The target was an anti-sigma factor antagonist from Actinospica.

Target sequence: MTPLEVQVDRDRPQAAVVTVRGEIDLTSAPRLREALIPAVEQGTTVLELSGVDFCDSSGLRVLVEAGHTARDGATSLRLAAVSPAVMQVLELVSAVEFFAMFPDVETALKD

Starting minibinder: MTPTDRFREKLERRYGRPIDPADVRREPIPAPDPNSRPGFRFVGIFRDAETGEEIEKFDIEILN

Structure prediction before any mutation:
């Protein structure tokens, strides 16, 4: 089990960039949630996922909650560099089209 | 290979156990008005094929 690393970059006033590395599972999902939900509540949030090498239903639940939070709060959640592990779970549930996806953070920051 | 088979294999690699999917389905949730996309509910259980132990459970609603 690889520990989850979550970094939040708020150097830009109009967007937060949340970077995640490791495995998102039942044990680690709360760490992701604690960083991601407040960011999405505050404004446009780019979630960088290139370093995620495992994701299960617990990780999916956090992503869906963040998406609903953005919709309900009229902010924006943008997924950047979605890894194969995360894509797999989104494809399993047929949720790919519910998320705005970008090849990298730089592209996700453009409006 | 189906997305369910691919996820089953991921669980088998992670846990070293034979995995069977059960009750995997996707059900529409009607939109609150005709101008909105419908949501859906995804359910599914992935069990140890030999013991029946629940390894992973999906029960999630995605709303537009």
């Amino acid at each position: 089990m690889t520990p989850l690393e979550v970094q939040v970059d708020r150097d830009r006033p109009q967007a937060a960039v949340v970077t995640v590395r490791g495995e998102i599972d039942l044990t680690s999902a709360p760490r992701l949630r604690e960083a991601l939900i407040p960011a999405v509540e505050q404004g446009t949030t780019v979630l960088e996922l290139s370093g995620v090498d495992f994701c299960d239903s617990s990780g999916l639940r956090v992503l869906v909650e963040a998406g609903h939070t953005a919709r309900d709060g009229a902010t924006s959640l943008r997924l950047a560099a979605v890894s194969p592990a995360v894509m797999q779970v989104l494809e399993l549930v047929s949720a790919v089209e519910f998320f705005a996806m970008f090849p990298d953070v730089e592209t996700a920051l453009k409006d | 290979m189906t997305p369910t088979d691919r996820f089953r294999e991921k669980l088998e690699r992670r846990y070293g156990r034979p995995i069977d999917p059960a009750d995997v389905r996707r059900e529409p949730i009607p939109a609150p008005d005709p101008n909105s996309r419908p949501g859906f509910r995804f359910v599914g259980i992935f069990r140890d094929a030999e013991t029946g132990e629940e390894i992973e459970k999906f029960d999630i609603e995605i709303l537009n």

All structures and outcomes here were predicted by computer, and none was tested experimentally.

The first mutant put R6L, K10T, E56R and L63I into the binder, and predicted affinity stayed level. In helix 1, L6 gave up the salt bridge to target E91, and T10 lost hydrogen bonds to the backbone of target C55 and A85. On strand 4, R56 replaced a like-charge pairing with target D56 by a salt bridge, but lost hydrogen bonds to target S57. Gains and losses may have cancelled, and the starting sequence remained the working design.

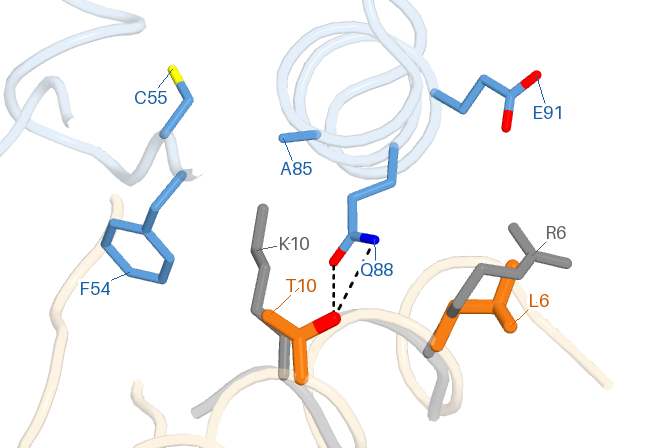
K10T and R6L near target F54, C55, A85, Q88 and E91, with old side chains gray, new ones orange and target residues blue. The close-ups each come from a single predicted structure, whose polar contacts are dashed; the text goes by what most predictions agree on, which may be fewer bonds.

With F7Y, F40Y and E56D, computed binding went up. Y7 lay against target V89 and L92, where phenylalanine had met target D56 and L92. On strand 3, Y40 traded nonpolar packing for hydrogen bonds to the backbone of target V93 and S94, which its added hydroxyl could supply. Binder D56 kept the hydrogen bonds to target S57. No mutation could be credited alone, and all three entered the working design.

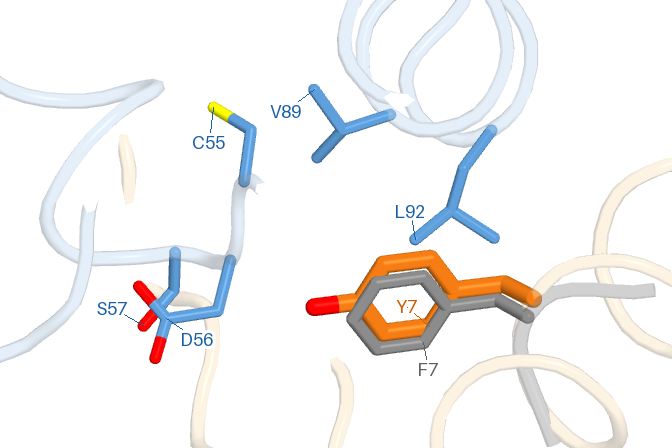
F7Y beside target D56, V89 and L92.

P21V, V24A, D56Q and I60V gave a poorer predicted binder. Q56 removed the like-charge pairing and still bonded to target S57. The shorter V60 touched target L60 but no longer R61 or V64, while binder positions 21 and 24 stayed off the interface. Relieving the charge was not enough to carry this set.

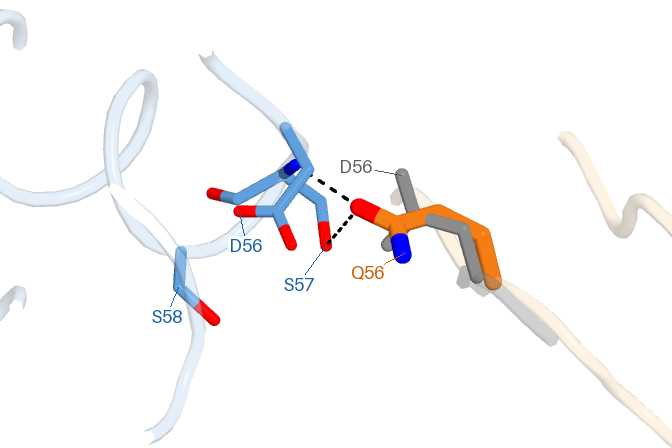
D56Q beside target D56, S57 and S58.

Predicted affinity decreased with R26L, Y40Q and F42M. Q40 rested on target F98 without tyrosine's hydrogen bonds to the target backbone, a plausible cost. L26 shifted from target S94 to V93, and M42 retained phenylalanine's partners, target L92 and V93. Binder R6 also lost its salt bridge.

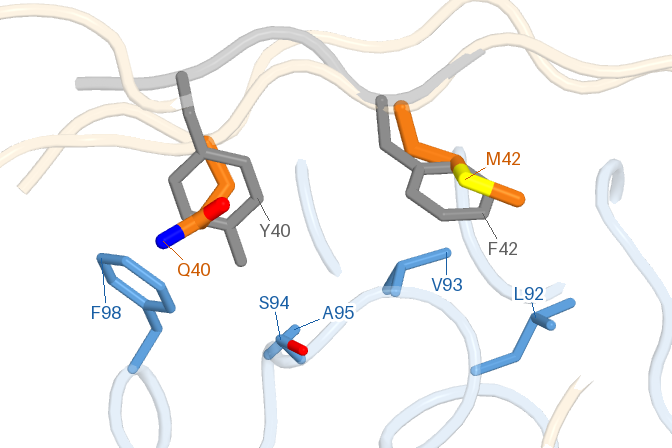
Y40Q and F42M near target L92, V93, S94 and F98.

The mutant with R14I, D56E, K57E and F58E was far less likely to bind, by the model, and no reliable complex emerged. Binder R14 had paired with target E23 and D25, which isoleucine cannot do. Binder F58 had sat among target L60, V89, L92 and V93, a greasy patch that would probably reject glutamate.

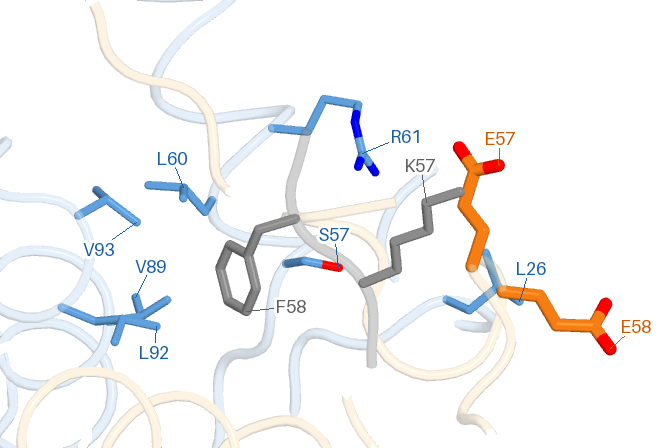
F58E and K57E laid onto the working design's pose, near target S57, L60, V89, L92 and V93.

I45R, F46Y, D56P and I62L sent computed binding sharply down, leaving the binder's placement uncertain. Binder F46 had touched target L92, and I62 had touched target V64 and F98, while I45 had no stable partner. Proline lacks a backbone NH, so it may have disrupted strand 4 where it bonded to target S57.

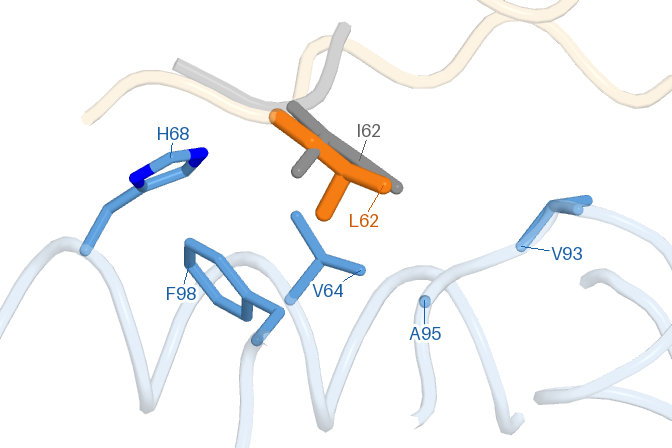
I62L near target V64 and F98.

T4V, P18D and R26K made little difference to predicted affinity and were not kept. V4 settled onto target L92, which threonine had only grazed, whereas K26 drew back from target S94. Binder position 18 stayed clear of the target.

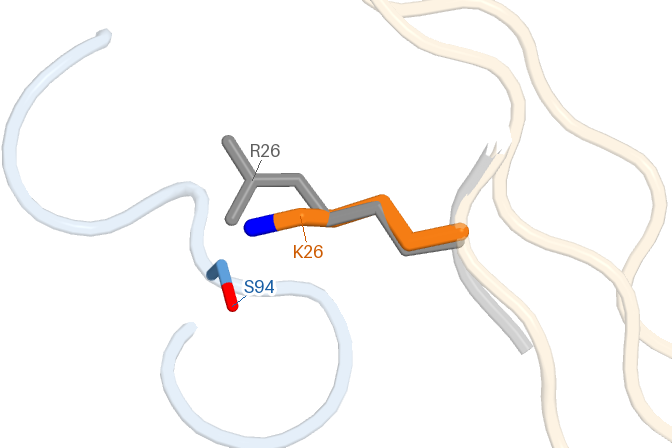
R26K beside target S94.

Combining T4V, K10A, R26K and E50A produced a better predicted binder, which became the working design. V4 again met target L92, and this time K26 hydrogen-bonded to target S94. A10 lost lysine's bonds to the target backbone, binder Y7 gained contact with target D56, and A50 had no partner. Because T4V and R26K had been neutral alongside P18D, the alanines may have mattered, though the contacts did not clearly show why.

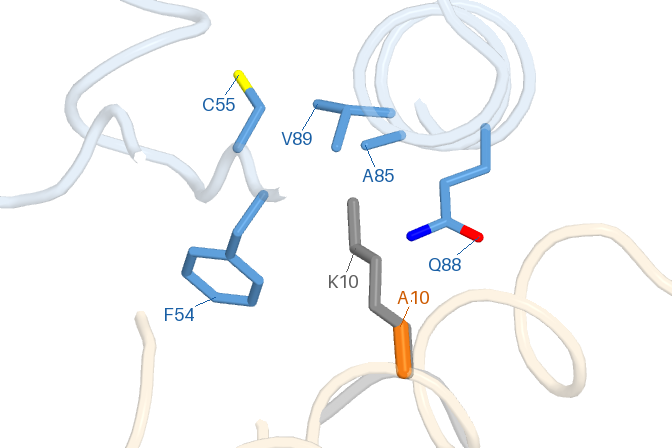
K10A near target F54, C55, A85 and Q88.

After A10P, Y15H, R37H and K57V, predicted affinity decreased steeply and no trustworthy pose remained. Binder A10 and Y15 had only brushed the target, R37 had no steady contact, and K57 had made a backbone hydrogen bond to target S57. Proline within helix 1 was a likely culprit, as it tends to break helices.

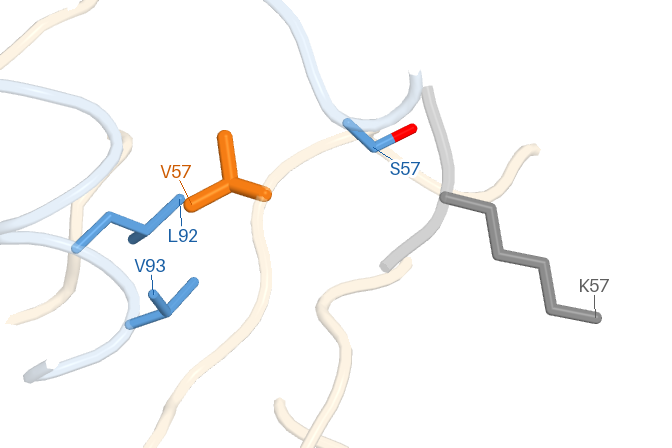
K57V laid onto the working design's pose, near target S57, L92 and V93.

P3V, Y7H, R14E and F46Y made the design less likely to bind, by the model. E14 put a negative charge beside target E23 and D25, presumably turning attraction into repulsion. H7 lost target V89 and Y46 hardly reached target L92, although V3 gained contact with that leucine.

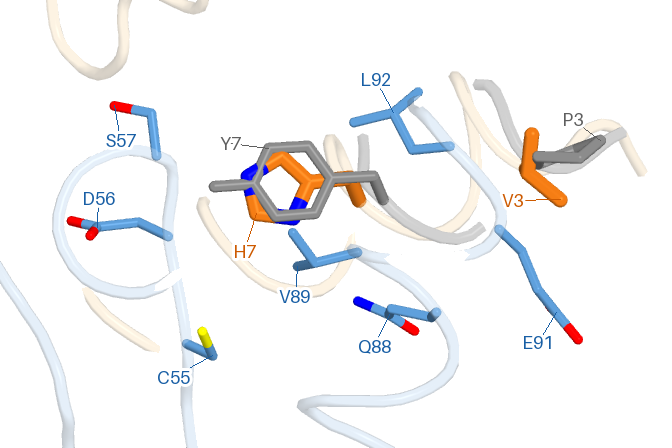
Y7H and P3V near target D56, V89, E91 and L92.

Computed binding went far down with R13F, K26E, F42L and I62L. E26 lost the hydrogen bond to target S94, L42 lost target L92, and L62 lost target A95. F13 found no lasting partner. Both leucines were still hydrophobic, so side-chain shape may have counted too.

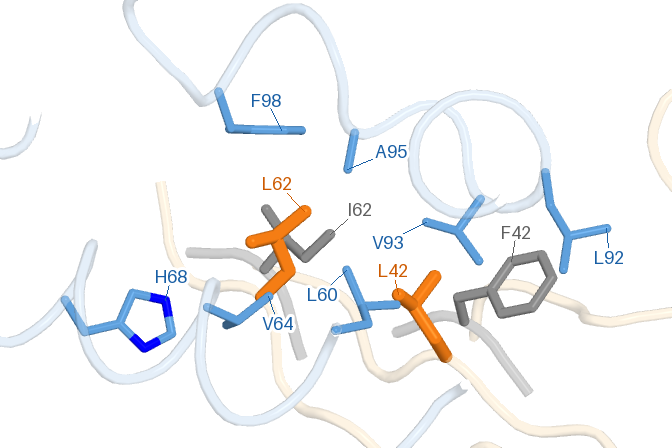
I62L and F42L near target V64, L92, V93, A95 and F98.

The mutations D23N, E27D, P38A and I60V left predicted affinity essentially unchanged and were not adopted. The first three lay off the interface. V60 again lost target R61 and V64, suggesting that those contacts were dispensable and that I60V alone might not explain the earlier decline.

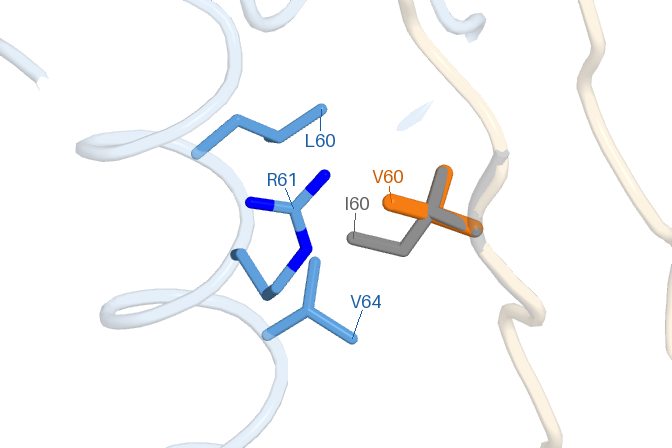
I60V beside target L60, R61 and V64.

R14M, D56N, I60M and I62S yielded a much poorer predicted binder, with no dependable docked structure. Methionine could not replace binder R14's salt bridges, and serine was probably too small and polar to cover target V64, A95 and F98 as I62 had. The effects of N56 and M60 could not be separated from these.

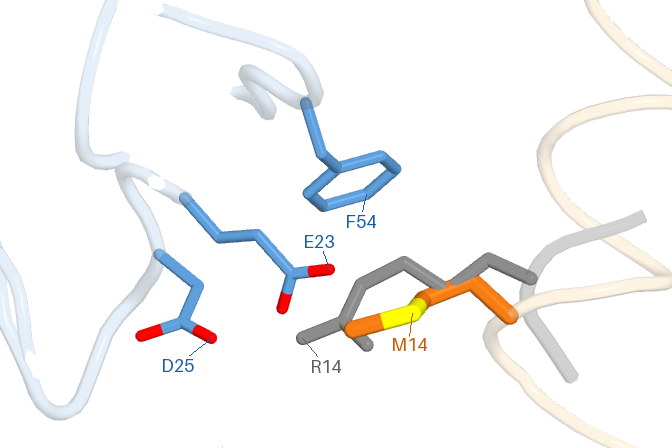
R14M laid onto the working design's pose, near target E23, D25 and F54.

Predicted affinity decreased greatly for F42L, D56L, F58M and E61K. L42 again lost target L92, and M58 lost target L60 and V89, thinning the hydrophobic center of the interface. L56 made no hydrogen bonds to target S57, while binder position 61 stayed peripheral.

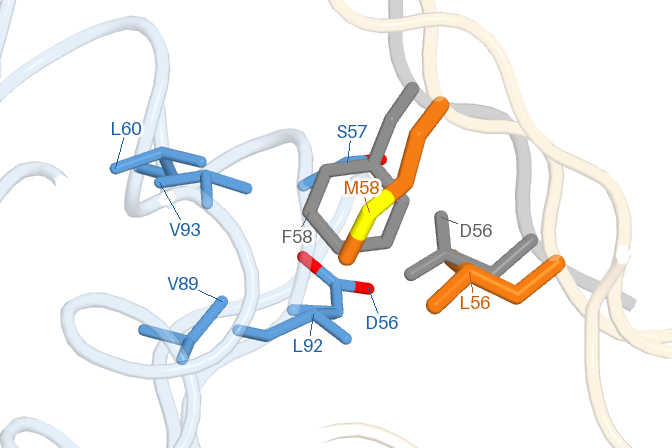
F58M and D56L near target D56, S57, L60, V89, L92 and V93.

With Y7H, F58M, E61L and I62K, the design was much less likely to bind, by the model. H7 lost target V89, and M58 slipped off target L60, V89 and V93. K62 brought a charge to target A95 and F98 and left target V64, which L61 only skimmed. Flexible methionine seemed a poor stand-in for the broad ring.

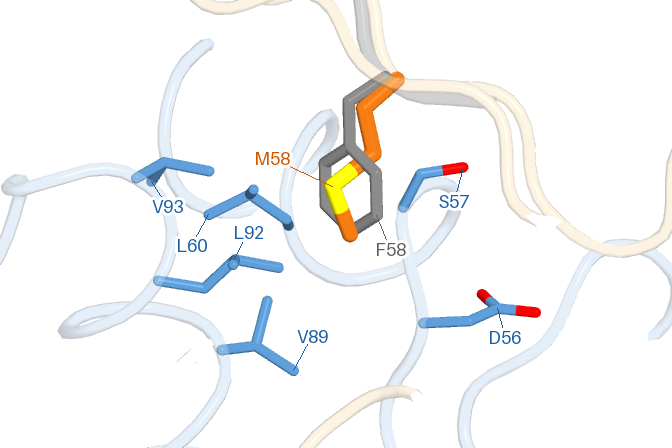
F58M near target S57, L60, V89, L92 and V93.

K26L, D56A, F58I and L63E drove computed binding down heavily. I58 reached only target S57 and V93, so even a branched hydrophobe left the patch partly uncovered. L26 and A56 lost their hydrogen bonds to target S94 and S57, respectively. E63 still held target H68 through a backbone bond and added one to target R71.

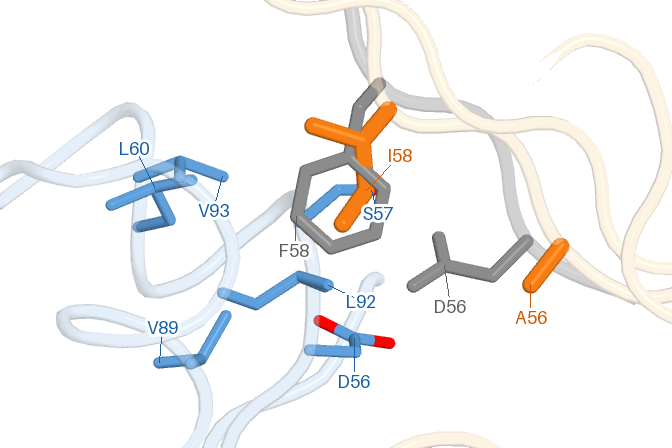
F58I and D56A near target S57, L60, V89, L92 and V93.

T2S, G44A and E61D gave neither a better nor a poorer predicted binder, and the working design stood. Binder positions 2 and 44 had no steady target contact, and D61, like the glutamate before it, only grazed target V64 and H68.

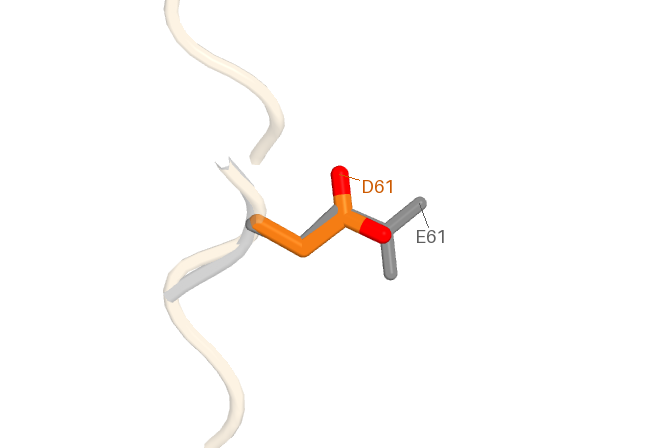
E61D, with no target residue close enough to be drawn.

The best design overall carried T4V, F7Y, K10A, R26K, F40Y, E50A and E56D. It was a better predicted binder than the start, with a confidently modelled interface.

Final sequence: MTPVDRYREALERRYGRPIDPADVRKEPIPAPDPNSRPGYRFVGIFRDAATGEEIDKFDIEILN

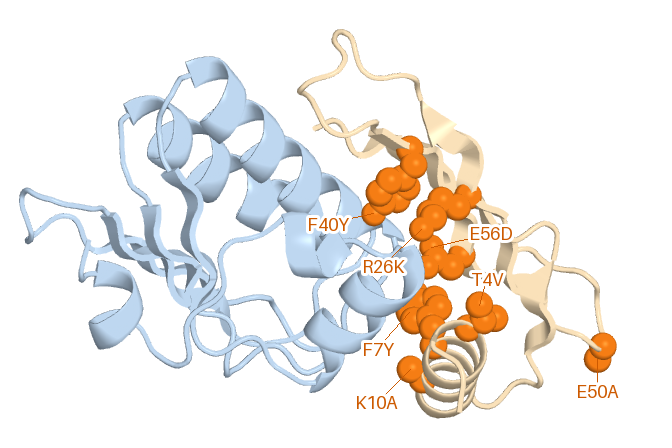
The final complex, with the target pale blue, the binder pale orange and side chains that differ from the start as orange spheres.

Although mutations always came in groups, the predictions favored broad hydrophobic coverage of target L60, V89, L92 and V93, chiefly by binder F58 and F42, supported by V4, Y7 and F46. They also favored isoleucine at binder position 62, over target V64, A95 and F98. Around this core, the preferred polar residues were binder R14 against target E23 and D25, Y40 bonding to the backbone of target V93 and S94, and D56 bonding to target S57 despite the nearby like charge. Binder positions 6, 10, 60 and 63 were more forgiving. The predictions argued against shrinking the central aromatics, placing charges on the hydrophobic patches, removing the positive charge at binder position 14, or putting proline inside the binder's helix 1 or strand 4.